# Design review: a minibinder against a DUF4440 domain-containing protein

The chemical problem at this site was to complement a surface that mixed charge, small hydrophobic patches and exposed backbone. The target, a DUF4440 domain-containing protein from Actinomycetes, presented a glycine-rich loop and a strand bearing branched aliphatic side chains, with arginines and glutamates nearby.

Target sequence: MLWGAVGASSSVRASHDDQWWPHPSRQGERRVTDRPDTQECQSDEDDVRLVEEIFADLESAFAEHDAAKFDERFTADVVFTAVNGARFFGWEKIHAYHSERLTGHAGGINTWYEIERITFPAPDVAVVFFRQPIVVSEHKRANVGTWVLVKRDGQWWISAGQNTGVAVAE

Starting binder, 82 residues: MRKFKVLELPLDEKDDAIIKTDEERRESKRLIDRFFLSGGILFGDISDEEAKKKLEKEEDPNVVIMSQTKDGYFKLHELEDE

Modelled complex:
């Protein structure tokens, strides 16, 4: 008559009879059947150009060893995750980090951005996917990055970013 | 006690660059990888003594300093436990 928790609750009655048990349709219909694209409207060509110009400025700032220029288009509340997993909350933290790394050198590190894709989940939100090659002496490395930019008063700003190191085969 | 090490690299690798042994190539790759993975510190011209003092103050023992000499070398500086 009474059988254990197995028979009363979990599998037999619930599993086979669940297909017959009425569900609120909203809760029971969680299967995705139609996947939308990220963009539902065509992006403005000017926005693509403006976002590309931000990355060109990053390249120039790196080549000039100018952390103030590099960080000029980061939001006050930016969140950045570096390849080593360190996370920087806020412009002041990331600026201290970049200032330490961009001190006085003559361009012995060569790096640039190769934008692979820009998506616009909303008219004022851009997500940029890039590869960032890095060359030091004979050694070649790369990061890949996913950064989120936001538009405010006609200007794009870097709001969040994460870089990942690309593994190099031995 | 931690051991201070310095490795020198040319800035550009061209056909007429200094020939490196396989061991030197592996060691330079190890240090450059660690520099980028550890959040390494980049300086202009810095003496070995100054680099050592900077590393001794770092909280993260895996930090690597990369510096550039006036003569066109990179120097990679580290402290190792052994």
């Amino acid at each position: 008559m009474l059988w254990g928790a197995v028979g009363a609750s979990s599998s037999v009655r619930a599993s086979h009879d669940d297909q017959w048990w009425p569900h609120p349709s909203r809760q029971g219909e969680r299967r995705v059947t139609d996947r939308p694209d990220t963009q539902e409207c065509q992006s403005d060509e000017d926005d693509v150009r403006l976002v590309e110009e931000i990355f060109a400025d990053l390249e120039s700032a790196f080549a000039e060893h100018d952390a103030a220029k590099f960080d000029e288009r980061f939001t006050a509340d930016v969140v950045f995750t570096a390849v080593n997993g360190a996370r920087f909350f806020g412009w002041e933290k990331i600026h201290a980090y970049h200032s330490e790394r961009l001190t006085g050198h003559a361009g012995g590190i060569n790096t640039w951005y190769e934008i692979e894709r820009i998506t616009f989940p909303a008219p004022d939100v851009a997500v940029v996917f890039f590869r960032q090659p890095i060359v030091v002496s004979e050694h070649k490395r790369a990061n890949v990055g996913t950064w989120v930019l936001v538009k405010r008063d006609g200007q794009w700003w870097i709001s969040a970013g994460q870089n990942t190191g690309v593994a190099v085969a031995e | 006690m931690r051991k201070f090490k310095v490795l020198e690299l040319p800035l550009d690798e061209k056909d007429d660059a200094i020939i490196k042994t396989d061991e030197e190539r592996r060691e330079s790759k190890r240090l450059i990888d660690r520099f980028f993975l550890s959040g390494g510190i980049l300086f202009g011209d810095i003496s070995d003594e100054e680099a050592k003092k900077k590393l001794e103050k770092e909280e993260d023992p895996n930090v690597v300093i990369m510096s550039q000499t006036k003569d066109g070398y990179f120097k990679l500086h580290e402290l190792e436990d052994e």

All structures and binding effects described here were inferred by computation, not observed in experiments. A script chose the changes, and each trial was compared with the incumbent, the best design up to that point. Changes were carried forward only where stated.

## Trial 1: D33Q and E58L

Asp33, in the binder's first helix, formed a salt bridge with target Arg141 and lay near the like-charged target Glu170. Binder loop residue Glu58 had no steady target contact. The predicted binding outlook for the pair was negative.

The variant could not be placed on the target with confidence. Losing the charge opposite Arg141 was a plausible cause, although D33Q was not tested alone.

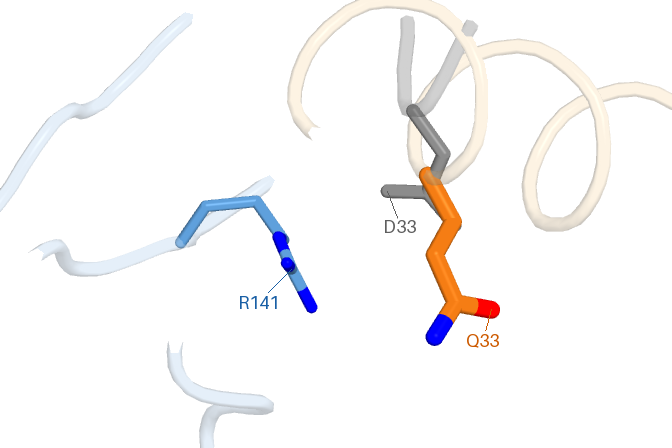
D33Q beside target Arg141, with the old side chain in gray, the new one in orange and the target in blue. Dashes in these pictures mark polar contacts in a single prediction; the discussion ignores those that don't recur across predictions.

## Trial 2: E13R and F43L

Binder loop residue Glu13 rested against target Ser137 and Glu138, putting like charges together. Phe43, in the binder's second strand, grazed target Thr103, Gly104 and His105. Computed against the incumbent, the outcome was flat for binding.

Arg13 found no steady partner, and Leu43 only brushed Gly104. Binder Arg25 lost its salt bridge to Glu138, and binder Ser28 its hydrogen bond to target His139, perhaps offsetting any relief of repulsion.

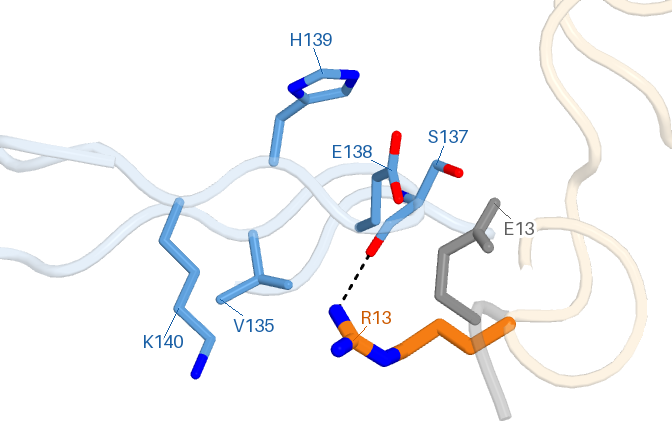
E13R with target Ser137, Glu138 and His139.

## Trial 3: D33W and K54R

These changes replaced binder Asp33, the salt-bridge partner of target Arg141, and Lys54, which just reached target Glu100 from the binder's second helix. Together they were predicted to weaken binding.

No reliable bound arrangement emerged. Tryptophan and glutamine differ greatly, but both remove the carboxylate, suggesting that charge mattered at position 33.

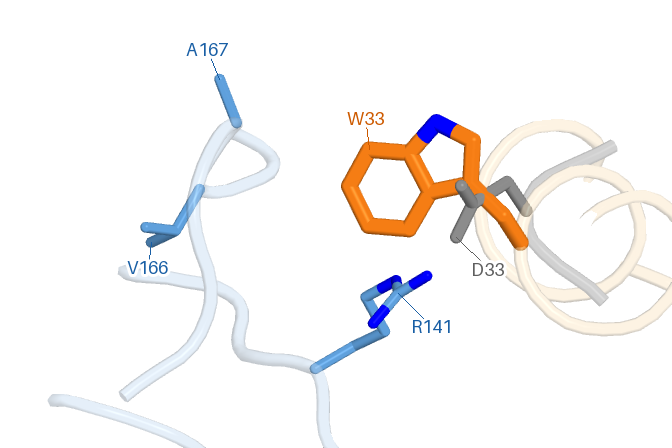
D33W with target Arg141, Val166 and Ala167.

## Trial 4: E13K and S28Q

Binder Glu13 lay against target Ser137 and Glu138, while Ser28, in the binder's first helix, hydrogen-bonded to target His139. With both changes in place, the binder roughly matched the incumbent in predicted binding.

Lys13 made no lasting contact, and Gln28 stayed against His139 without the hydrogen bond. Like arginine before it, lysine at position 13 did not pair with Glu138.

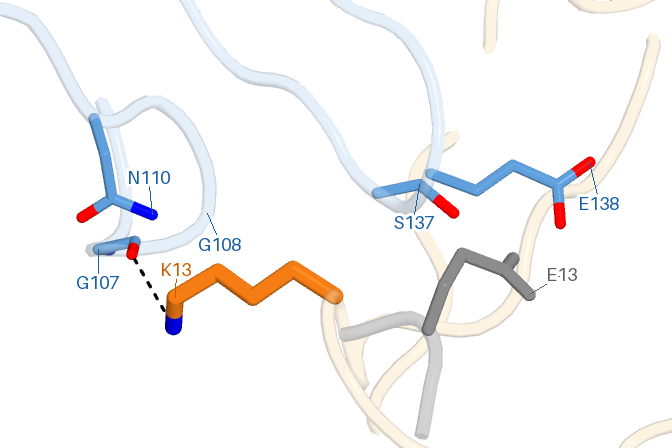
E13K with target Gly107, Gly108, Asn110, Ser137 and Glu138.

## Trial 5: L9F, K20M and I41S

Binder strand residues Leu9 and Ile41 lightly touched target Ser137 and Glu100, respectively, and loop residue Lys20 formed a salt bridge with target Glu138. Should these changes be made, the prediction ran, recognition would continue essentially unaltered.

Phe9 settled against target Val136 and Ser137, Met20 disengaged, and Ser41 skimmed target Glu100 and Arg101. Binder Leu42 gained a backbone hydrogen bond with target Gly104. The lost salt bridge was probably either dispensable or compensated.

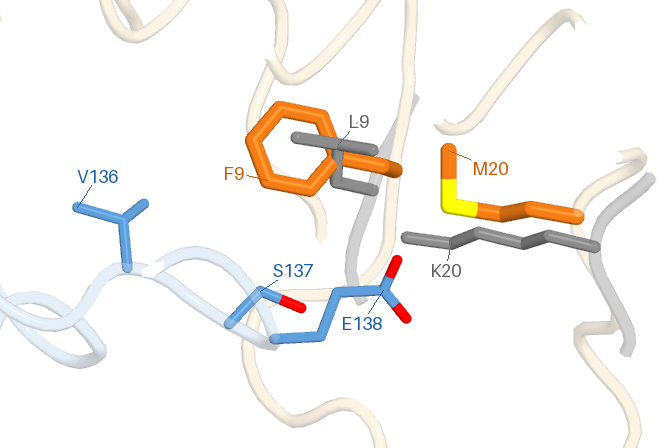
L9F and K20M with target Val136, Ser137 and Glu138.

## Trial 6: K29V and I41E

Lys29, in the binder's first helix, paired with target Glu170, and binder Ile41 sat at the edge of target Glu100. The computed outlook for binding was unfavorable.

The complex could not be modelled confidently. Removing a salt bridge or bringing an acid near Glu100 could each have been responsible.

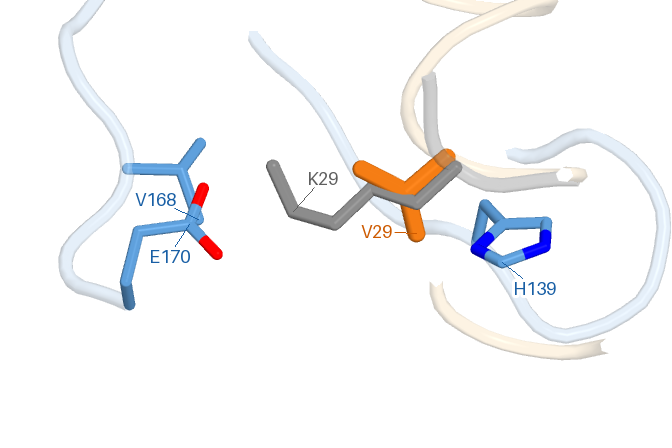
K29V, laid onto the earlier design's pose, with target His139, Val168 and Glu170.

## Trial 7: L11I and E58R

Leu11, in the binder's first strand, grazed target Gly108 and Ser137, while binder Glu58 had no regular partner. The computed comparison with the incumbent came out about level.

Ile11 leaned on Gly108, Arg58 remained unengaged, and binder Leu42 lost its packing with target Ile109. These small adjustments may have cancelled out.

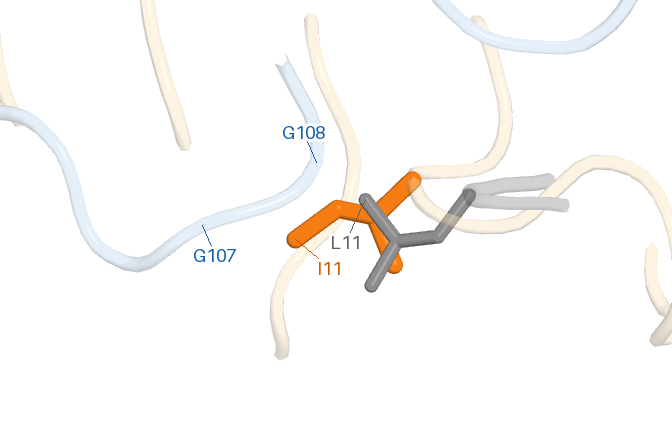
L11I with target Gly107 and Gly108.

## Trial 8: F35M

Phe35 lay in the binder's first helix without consistently touching the target. F35M left predicted binding about the same.

Met35 made no steady contact either, so exchanging the ring for a flexible hydrophobic chain probably mattered little to the interface.

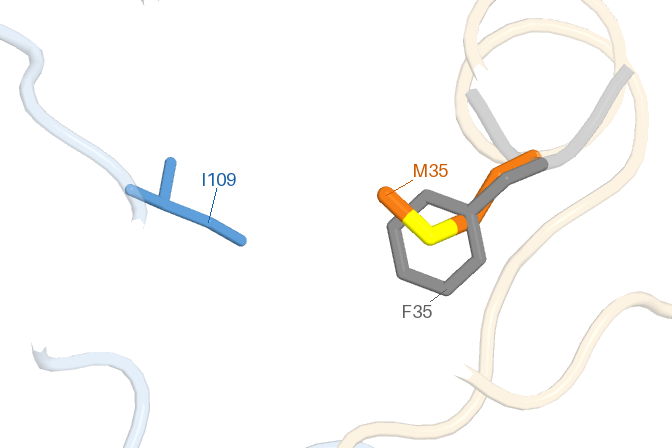
F35M with target Ile109.

## Trial 9: K20I and L42Y

Binder Lys20 paired with target Glu138, and Leu42, in the binder's second strand, nestled against target His105 and Ile109. Carrying these changes, the binder was predicted to perform much like the incumbent.

Tyr42 contacted target His65 and Ile109 and hydrogen-bonded to the target backbone at His105 and Gly107. Ile20 scarcely reached Glu138, binder Pro10 lost its backbone hydrogen bond to target Ser137, and binder Gln68 stopped packing against target Ala106. Gains and losses apparently balanced.

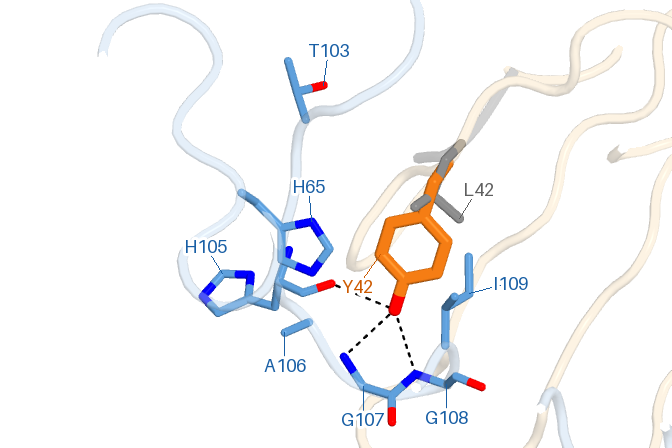
L42Y with target His65, His105, Gly107 and Ile109.

## Trial 10: D15G

Asp15 sat in a binder loop with no steady target contact. Were it replaced by glycine, recognition was predicted to improve greatly, and this variant became the incumbent.

Gly15 only brushed target Gly108, but the binder shifted on the target. Binder Asp16 now met target Ser137, binder Ala17 made a backbone hydrogen bond to that serine, and binder Ile19 reached target Glu138. Binder Pro10 lost its hydrogen bond to Ser137, while binder Glu13 and Phe74 lost packing with Glu138 and Gly108, respectively. Glycine allows backbone angles that other residues disfavor, and probably let its neighbors settle onto the target.

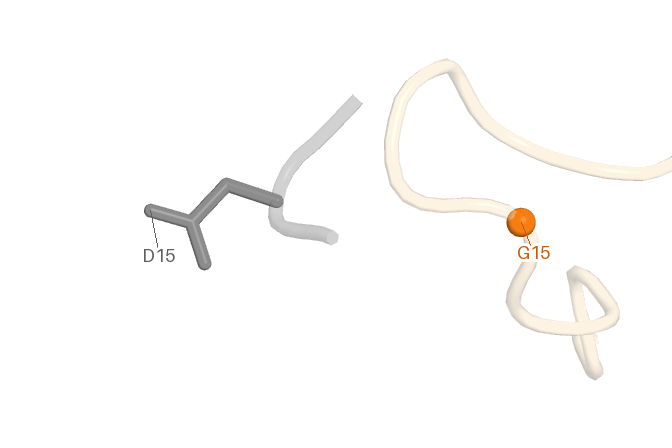
D15G with the old binder laid onto the new pose and no target residue close enough to draw.

## Trial 11: R34M, F35Y and L37N

In the binder's first helix, Arg34 had no stable target contact, Phe35 now grazed target Ile109, and Leu37 skimmed target Val83, Asn84 and Arg141. The predicted binding outlook was positive, and all three changes were carried forward.

Asn37 hydrogen-bonded to Arg141, while Met34 and Tyr35 held no steady contacts and binder Gln68 lost packing with target Gly107. An amide oxygen suits arginine's hydrogen-bond donors, offering a possible explanation, but no change was isolated.

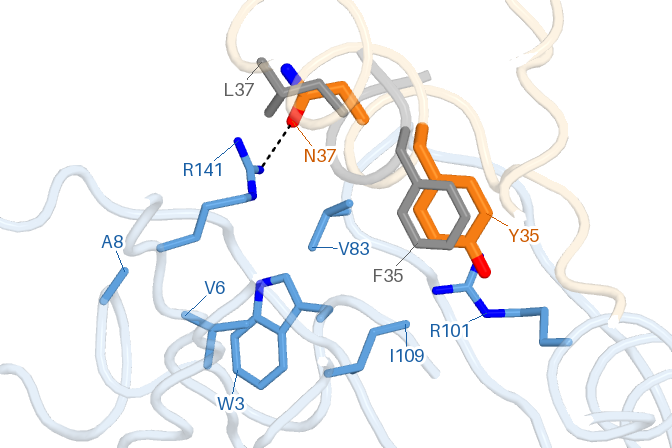
L37N and F35Y with target residues including Val83, Arg101, Ile109 and Arg141.

## Trial 12: I41F and N62R

Binder Ile41 made only glancing contact with target Glu100, and binder loop residue Asn62 had no steady partner. Computed against the incumbent, the pair was positive for binding and was retained.

Phe41 lay against target Arg101, while Arg62 stayed unengaged. Binder Leu42 gained packing with target Leu102 and backbone hydrogen bonds with target Thr103 and Gly104. An aromatic face suits arginine's flat, charged group and may have steadied the strand against the target loop, though N62R could also have contributed.

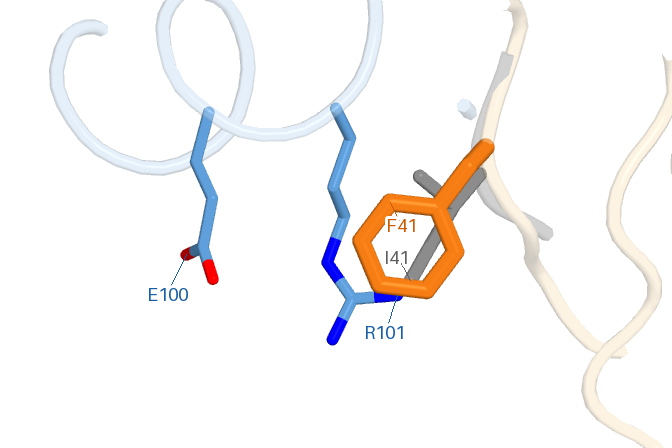
I41F with target Glu100 and Arg101.

## Trial 13: F41Q and Q68L

Binder Phe41 rested on target Arg101, and Gln68, in the binder's third strand, hydrogen-bonded to the backbone of target Gly108. The changes sharply weakened predicted binding.

Gln41 turned to target Glu100, and Leu68 lay along target His105, Ala106 and Gly107. Binder Gly40 gained a hydrogen bond to Arg101, but binder Leu42 lost its backbone bonds with target Arg101 and Thr103 and its packing with target Leu102. That disrupted pairing was a likely cause, although either change might have triggered it.

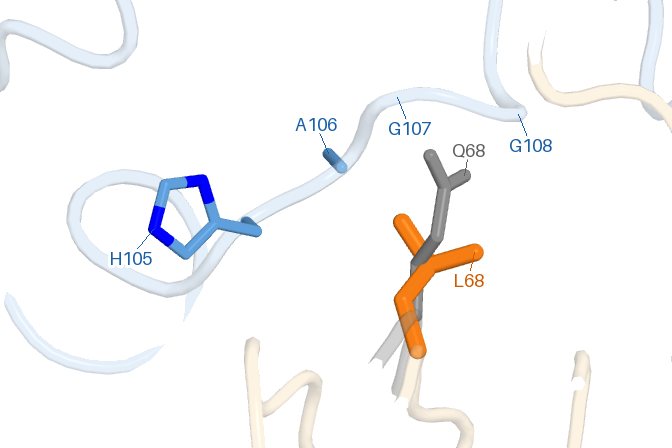
Q68L with target His105, Ala106, Gly107 and Gly108.

## Trial 14: S28L and N37Y

Binder Ser28 and Asn37 hydrogen-bonded to target His139 and Arg141, respectively. With leucine and tyrosine in their places, the binder was predicted to underperform the incumbent.

Leu28 made no steady contact, while Tyr37 met target Val83 and Asn84, with a backbone hydrogen bond to the latter. His139 gained a hydrogen bond with binder Asp33 but lost contact with binder Ile19, and binder Glu58 approached the like-charged target Glu100. The new contacts apparently did not repay the loss of the original polar ones.

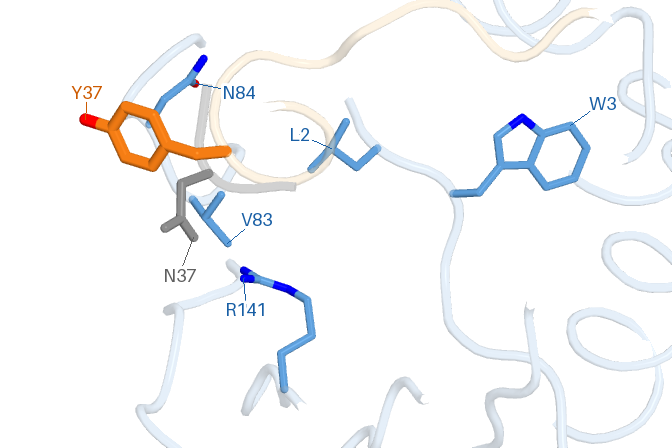
N37Y with target Val83, Asn84 and Arg141.

## Trial 15: D16N and Y35F

Binder loop residue Asp16 lay against target Ser137, and binder Tyr35 by now touched target Met1. Should both be changed, recognition was expected to improve. The variant became the incumbent, restoring the original Phe35.

Asn16 kept the Ser137 contact, and Phe35 had no steady partner. Binder Leu42 traded packing with target Ala106 for Gly104, binder Met66 traded target Ile109 for Val136, and binder Phe74 picked up Ala106. These contacts did not clearly explain the gain.

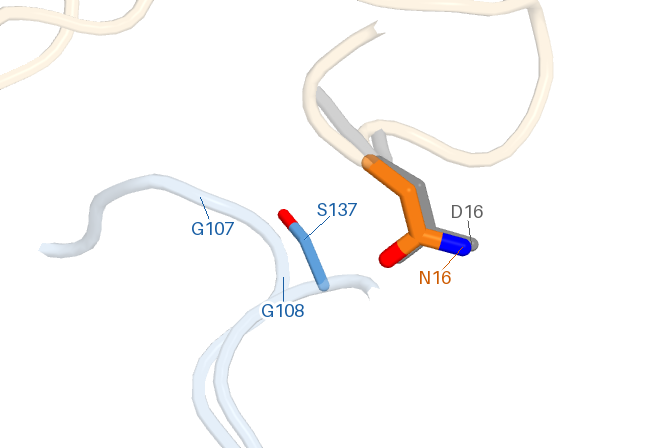
D16N with target Gly107, Gly108 and Ser137.

## Trial 16: G40N, Q68N and F74M

All three positions lay in binder strands. Gly40 grazed target Tyr97 and Arg101, Gln68 touched target Ala106 and hydrogen-bonded to the target Gly107 backbone, and Phe74 covered target Ala106, Gly107 and Val136. The modelled binding outlook was negative.

Asn40 hydrogen-bonded to Arg101, but Asn68 and Met74 kept only marginal contacts. Binder Gly15 lost a backbone hydrogen bond it had acquired with target Gly108, and binder Leu42 lost packing with target Leu102 and Gly104. Shortening the amide and removing the ring may have loosened the fit along this loop.

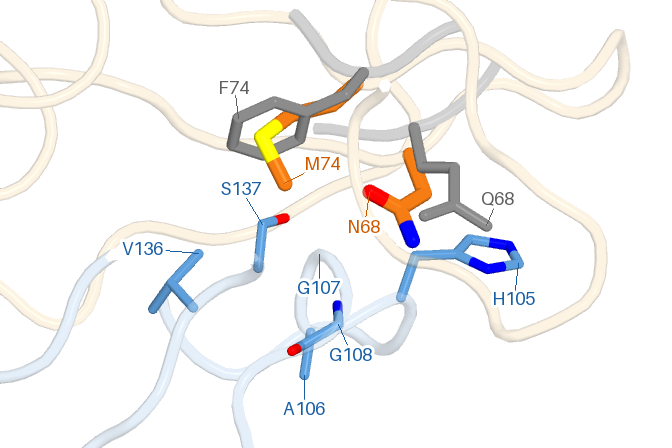
Q68N and F74M with target residues including Ala106, Gly107 and Val136.

## Trial 17: I32H and F41L

Ile32, in the binder's first helix, sat against target Val136 and His139, and binder Phe41 against target Glu100 and Arg101. Relative to the incumbent, the computed outcome was strongly negative for binding.

Both new side chains kept those partners. However, binder Gly15 lost its bond with target Gly108, binder Ile19 and Lys29 came away from His139, and binder Glu58 neared Glu100. Polar histidine may have suited Val136 poorly, or leucine may have been an inadequate substitute for the ring.

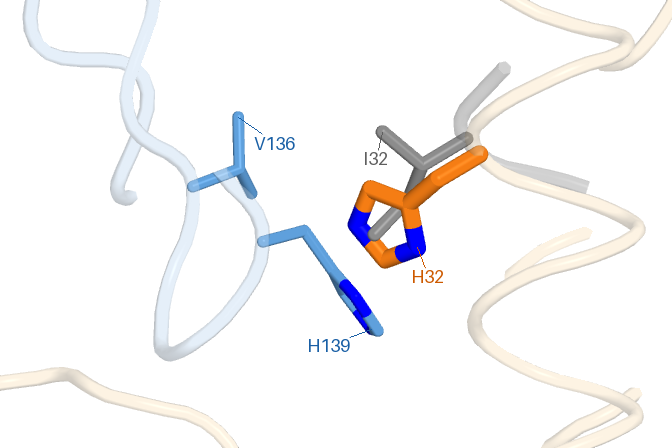
I32H with target Val136 and His139.

## Trial 18: F41Q

Binder Phe41, which lay against target Glu100 and Arg101, was here changed alone. F41Q was predicted to weaken binding greatly.

Gln41 hardly reached Glu100. As in trial 13, binder Gly40 gained a hydrogen bond to Arg101, while binder Leu42 lost its backbone bonds with target Arg101 and Thr103 and its packing with target Leu102. F41Q alone therefore sufficed for that disruption, supporting the inference that the ring held the neighboring backbone in position.

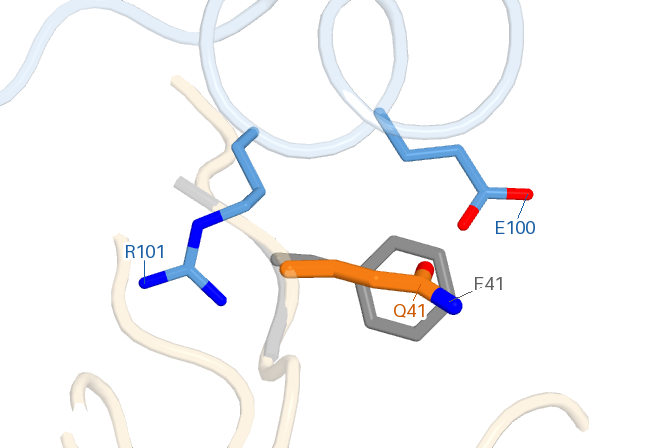
F41Q with target Glu100 and Arg101.

## The resulting design

The best design came from trial 15 and carried D15G, D16N, R34M, L37N, I41F and N62R. Its predicted binding was far better than that of the starting binder, and its interface was modelled with confidence.

Final sequence: MRKFKVLELPLDEKGNAIIKTDEERRESKRLIDMFFNSGGFLFGDISDEEAKKKLEKEEDPRVVIMSQTKDGYFKLHELEDE

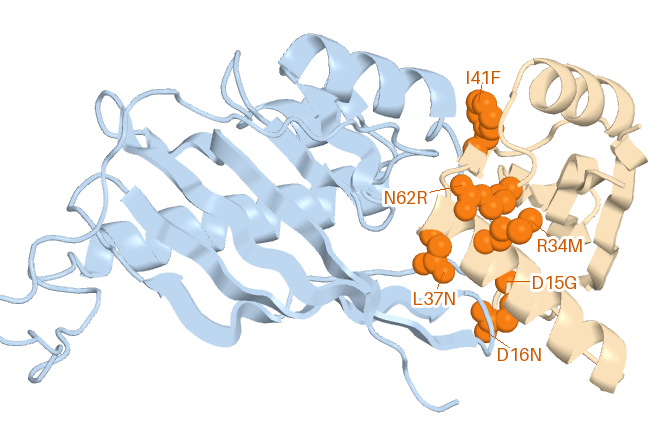
The whole final complex, with the target in pale blue, the binder in pale orange and side chains that differ from the start as orange spheres.

## What this target wants from a binder

The predictions favored an aromatic ring at binder position 41 against target Arg101, with binder Leu42 pairing its backbone with target Arg101, Thr103 and Gly104. They also favored glycine at binder position 15, whose loop followed target Gly108, Ser137 and Glu138. These preferences had the firmest support, since single changes at 15 and 41 produced large effects.

Evidence elsewhere came from combined changes and modelled contacts. In the binder's first helix, it favored an acid at 33 and a small amide at 37 facing target Arg141, a polar residue at 28 beside target His139, and an aliphatic residue at 32 over target Val136. Binder Phe36, never varied, covered target Ile109, Ile134, Val136 and Arg141. A long amide at 68 and a ring at 74 appeared to suit target Ala106 and Gly107.

The predictions argued most directly against glutamine at binder position 41. They also cautioned against leucine there, neutralizing Asp33, placing histidine at 32, putting bulky hydrophobic residues at 28 and 37, and trimming 68 and 74. Positive charge at binder position 13 brought no predicted benefit in the starting pose.